# Editing a nanobody against an S-protein homolog from Liquidambar formosana

The surface this nanobody covered on the Liquidambar formosana S-protein homolog was mostly loops. One displayed phenylalanine, tryptophan and leucine side by side, another lay near the N-terminus, and a third ran into a short helix. Together they offered hydrophobic side chains, positive charges and exposed backbone.

Target sequence: MGPWHGYVLFFLLALSLTQSSVTASIFRKKHHVFIENGLDNYTLQAHCKSKDDDLGLHAIPPKGLFQWHFYGNFWLTTLFFCNTWWHSGQRVFDVYDMRNRELCNYCNYADCHWRAANDGVYLYNYENSSYMKMYEWVK

Starting nanobody: EVQLVESGGGLVQAGESLRLSCAASGSIANVDIVGWYRQPPGKQREGVAAIDSDDTTNYAESVKGRFAISKANAKNTVYLQMNSLRPEDTAVYYCKVLLGSRFYWGQGTQVTVSS

Every structure and binding change here came from computation, with nothing measured in the lab. Residues are numbered sequentially along each chain, not by an antibody scheme. Each round was compared with the baseline, meaning the best design up to that point.

## Round 1: S53N and S101R

With S53N in CDR2 and S101R in CDR3, the nanobody was predicted to bind more weakly. Its S53 had only grazed target S25, and its S101 target H31 and Y109. Both replacements were larger, and arginine brought charge to an already basic surface. However, the variant could not be placed reliably, and neither edit could be blamed individually.

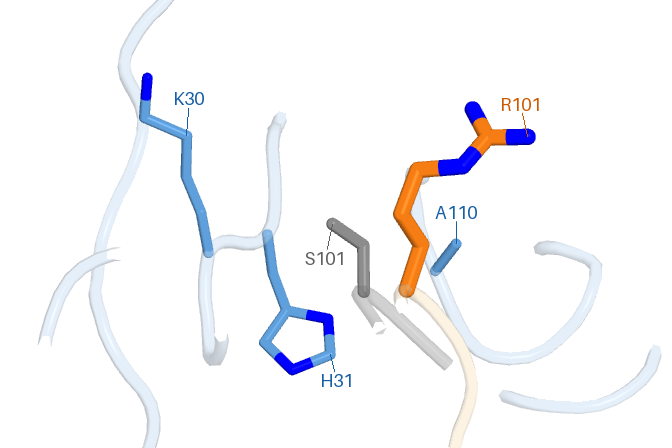
S101R overlaid on the earlier pose near target K30, H31 and A110, with the old side chain gray, the new one orange and the target blue. Only one of the repeated predictions is pictured each time, with dashes for its possible hydrogen bonds; a bond that most other predictions lack is treated as absent in the text.

## Round 2: K96R

K96R, in CDR3, gave a poorer predicted binder. The lysine had hydrogen-bonded to the backbone of target L76 and M98 and rested against L76. Arginine kept the charge in a longer, flatter group, but no dependable pose emerged to show where it went.

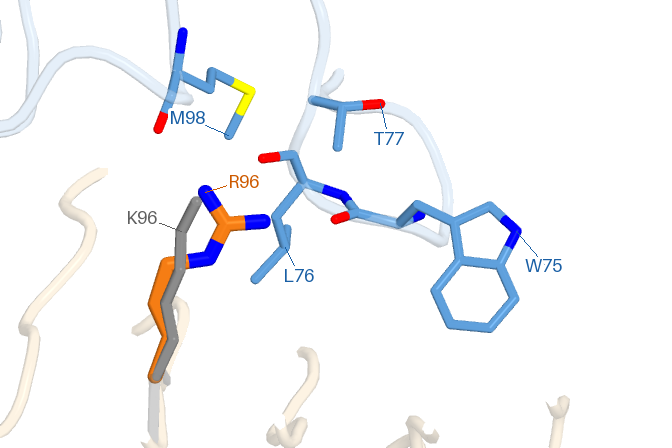
K96R overlaid on the earlier pose, with target W75, L76, T77 and M98.

## Round 3: T56M

Predicted binding weakened with T56M in CDR2. The threonine had just brushed target F74. Methionine could in principle reach further toward that ring, but the pose became uncertain, and such a marginal contact did not explain the loss.

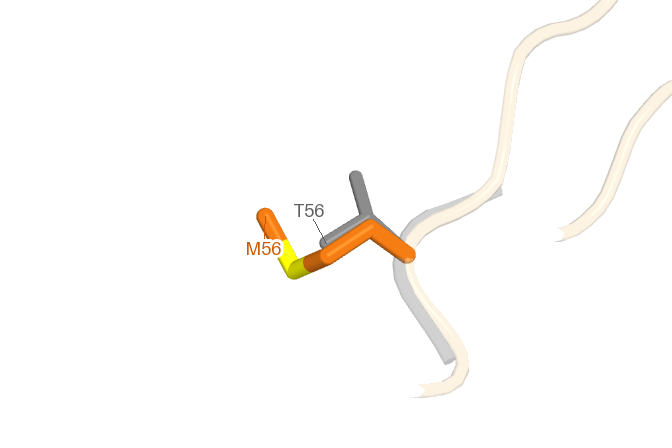
T56M overlaid on the earlier pose, with no target residue near enough to draw.

## Round 4: I33L

The CDR1 edit I33L was predicted to bind more weakly. Isoleucine had nestled against target F74 and L76. Leucine is similarly hydrophobic but branches further out, which may have spoiled the fit in this arrangement, though no reliable pose confirmed that.

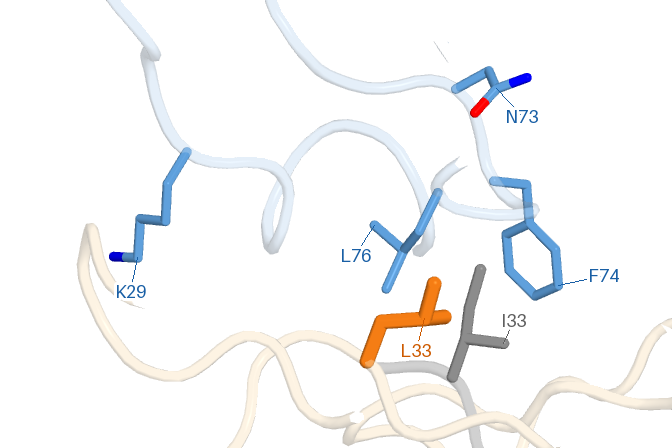
I33L with target K29, N73, F74 and L76.

## Round 5: R102L and F103A

Combining R102L and F103A in CDR3 produced a poorer predicted binder. Nanobody R102 had leaned on target Y109, while F103 had lain against target H31, M98, C104 and Y109. Losing that ring was a plausible cause, but the edits came together and left no trustworthy pose.

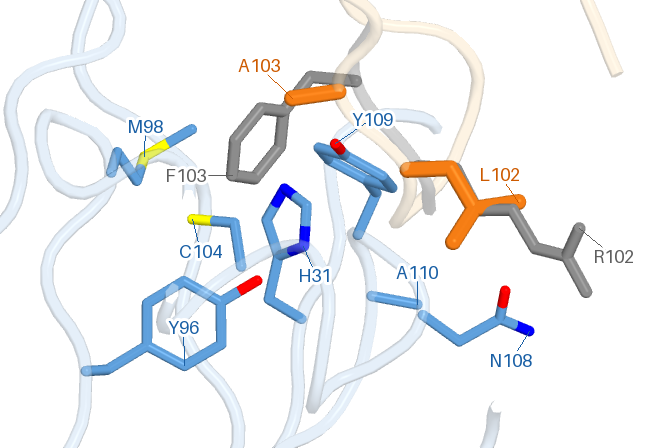
F103A and R102L overlaid on the earlier pose, with target H31, Y96, M98, C104, N108, Y109 and A110.

## Round 6: D32N

D32N, in CDR1, weakened predicted binding. The aspartate had sat against target K29, so neutralizing it perhaps removed a helpful attraction in that pose. The variant had no convincing placement, and the starting design remained the baseline.

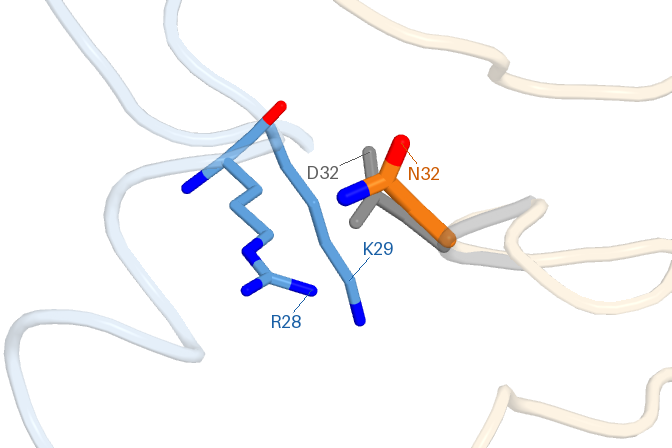
D32N overlaid on the earlier pose, with target R28 and K29.

## Round 7: D32N and K96R

Together, D32N and K96R were predicted to bind far more tightly, and both were carried forward. The pose shifted. Nanobody N32 now skimmed target F27 instead of lying against K29. R96 kept the lysine's hydrogen bonds to the target's L76 and M98 backbone and added W75, as suits a group that can donate in several directions.

Elsewhere, nanobody Q44 and F103 met target R99, and nanobody R102 hydrogen-bonded to target N105. Nanobody I33 left target F74 and L76, and R45 lost its bond to the target's R99 backbone. Since each edit had lost alone, the gain apparently depended on the pair and its new pose.

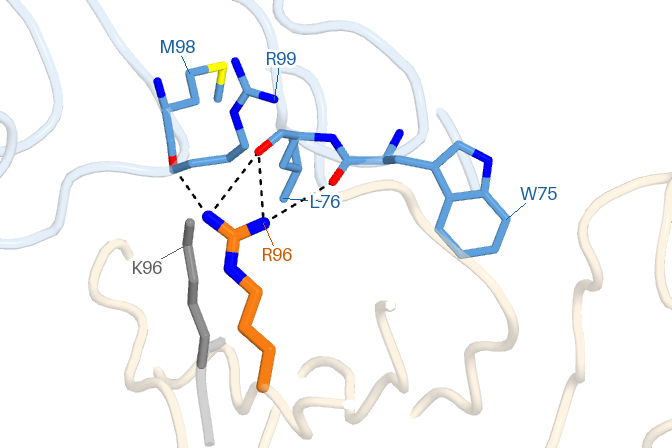
K96R with target W75, L76, M98 and R99.

## Round 8: L98A

L98A, in CDR3, made a much poorer predicted binder. The leucine had only lightly touched target L76, yet trimming it left no reliable pose. That contact hardly explained so large a drop; perhaps leucine supported the loop in this version of the nanobody.

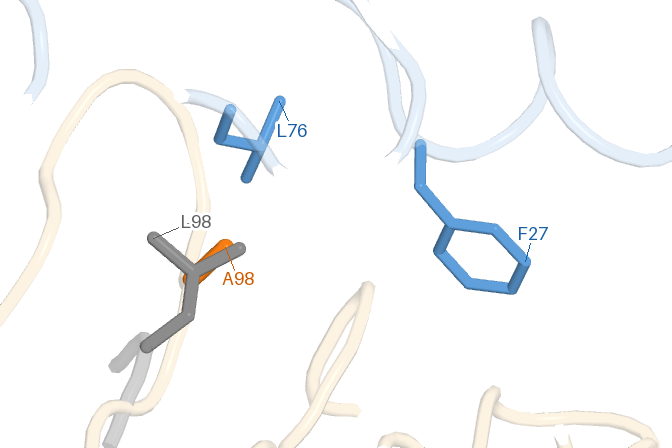
L98A with target F27 and L76.

## Round 9: R96Y

With R96Y, the nanobody was predicted to bind far more weakly and could not be placed with confidence. Arginine had bonded to the backbone of target W75, L76 and M98. A rigid ring with a lone hydroxyl probably could not reproduce that network.

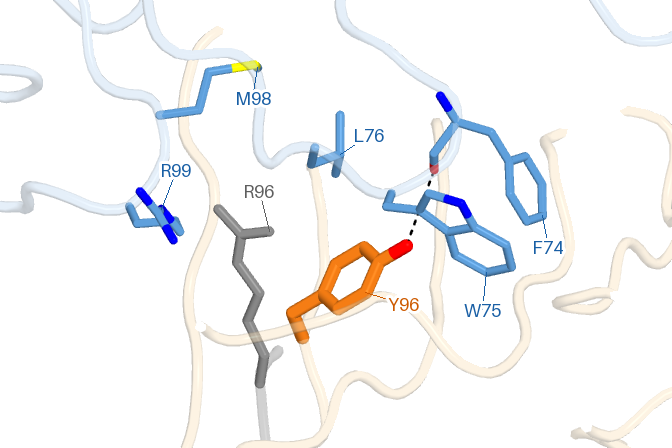
R96Y with target F74, W75, L76, M98 and R99.

## Round 10: I33L and N58K

I33L plus N58K gave a better predicted binder and a new baseline. Nanobody I33 had by now settled against target F27, whereas L33 made no consistent contact. In CDR2, N58 had touched target F74, and K58 covered both F74 and W75. Lysine's long hydrocarbon stem can lie along aromatic rings, which may have helped, but neither edit was tested alone on this baseline.

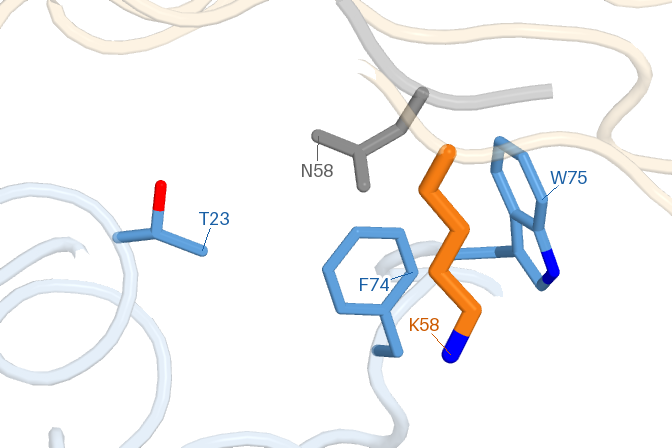
N58K with target T23, F74 and W75.

## Round 11: N32D and K58I

Predicted binding fell with N32D and K58I. Nanobody N32 had rested on target I26, while D32 only grazed F27. I58 still met target F74 and W75, but nanobody A50 lost contact with W75. Either the restored negative charge or the shorter, branched side chain could have been responsible.

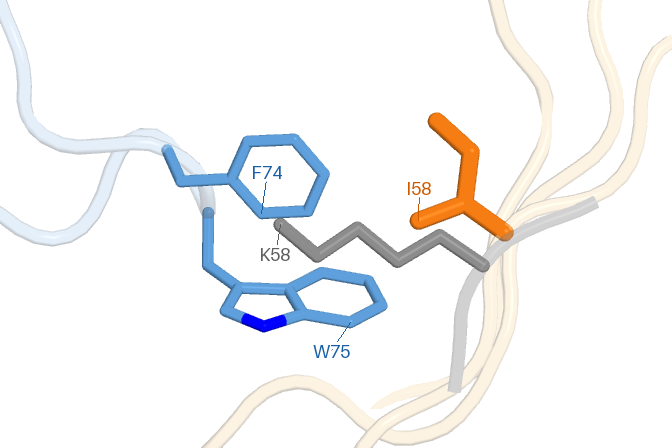
K58I with target F74 and W75.

## Round 12: D52T

The CDR2 edit D52T was predicted to bind more tightly and joined the baseline. Neither side chain touched the target consistently in this comparison, so contacts did not explain the gain. Removing a charge near a hydrophobic patch was one possibility.

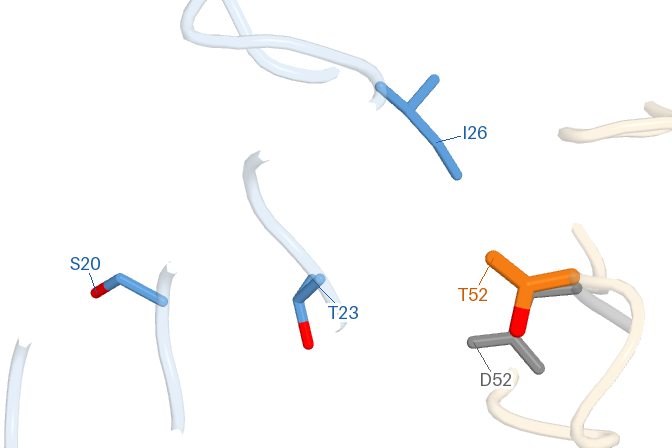
D52T with target S20, T23 and I26.

## Round 13: D54F

A far poorer predicted binder resulted from D54F in CDR2. Aspartate had made no lasting contact, while phenylalanine reached target F27. The new aromatic contact did not account for the drop, which might have come from disturbing the CDR2 turn, a setting that often suits aspartate.

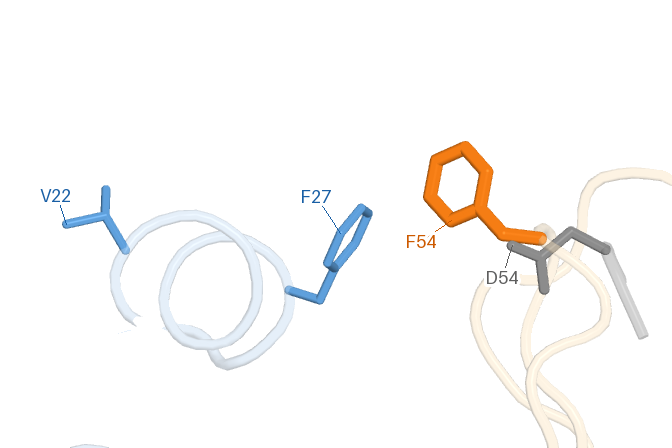
D54F with target V22 and F27.

## Round 14: F103V

F103V, in CDR3, was predicted to bind much more weakly. The ring had spread across target M98, R99, N100, R101, C104 and Y109, and its backbone had hydrogen-bonded to target R101. Valine left no dependable pose and was probably too small to fill that site.

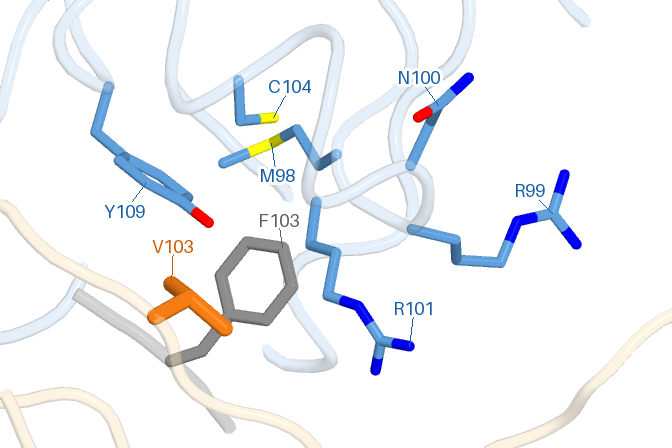
F103V with target M98, R99, N100, R101, C104 and Y109.

## Round 15: L98A

On this baseline, L98A gave a better predicted binder and was kept. Leucine had pressed against target L76, whereas alanine merely brushed I26 and L76. Meanwhile, nanobody L33 gained contact with target F74, and R96 with target L76. Unlike in round 8, the nanobody carried I33L, N58K and D52T, which may have let neighboring side chains use the freed space.

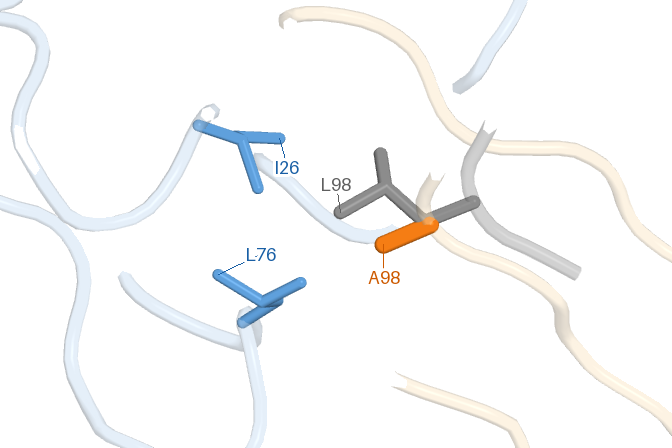
L98A with target I26 and L76.

## The resulting design

The best design carried D32N, I33L, D52T, N58K, K96R and L98A. It was predicted to bind far more tightly than the start, with a confidently modelled interface.

Final nanobody: EVQLVESGGGLVQAGESLRLSCAASGSIANVNLVGWYRQPPGKQREGVAAITSDDTTKYAESVKGRFAISKANAKNTVYLQMNSLRPEDTAVYYCRVALGSRFYWGQGTQVTVSS

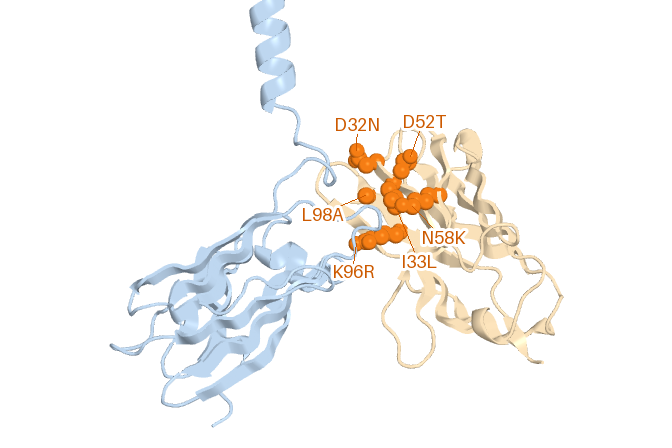
The whole final complex, with the target pale blue, the nanobody pale orange and side chains changed from the start as orange spheres.

## What the predictions favor on this target

The predictions favored covering the target's F74 and W75 rings while satisfying nearby backbone. Nanobody L33, Y37, A50, T52 and K58 supplied the cover, with Y37 also bonding to the target's W75 backbone. Position 96 of the nanobody suited arginine, a long donor reaching the backbone of target W75, L76 and M98, when paired with neutral N32 beside target F27.

The other anchor was a large aromatic at nanobody position 103, against target M98, R99, R101, C104 and Y109. Around it, nanobody R102 met target N108 and Y109, and framework Q44, R45 and W105 engaged target R99.

The predictions argued against shrinking nanobody F103, or putting tyrosine at its position 96 or phenylalanine at 54. They favored threonine over aspartate at 52, and alanine at 98 only after the CDR1 and CDR2 edits. D32N, K96R, I33L and L98A each lost in one setting before being kept in another, so these preferences depended on the surrounding design.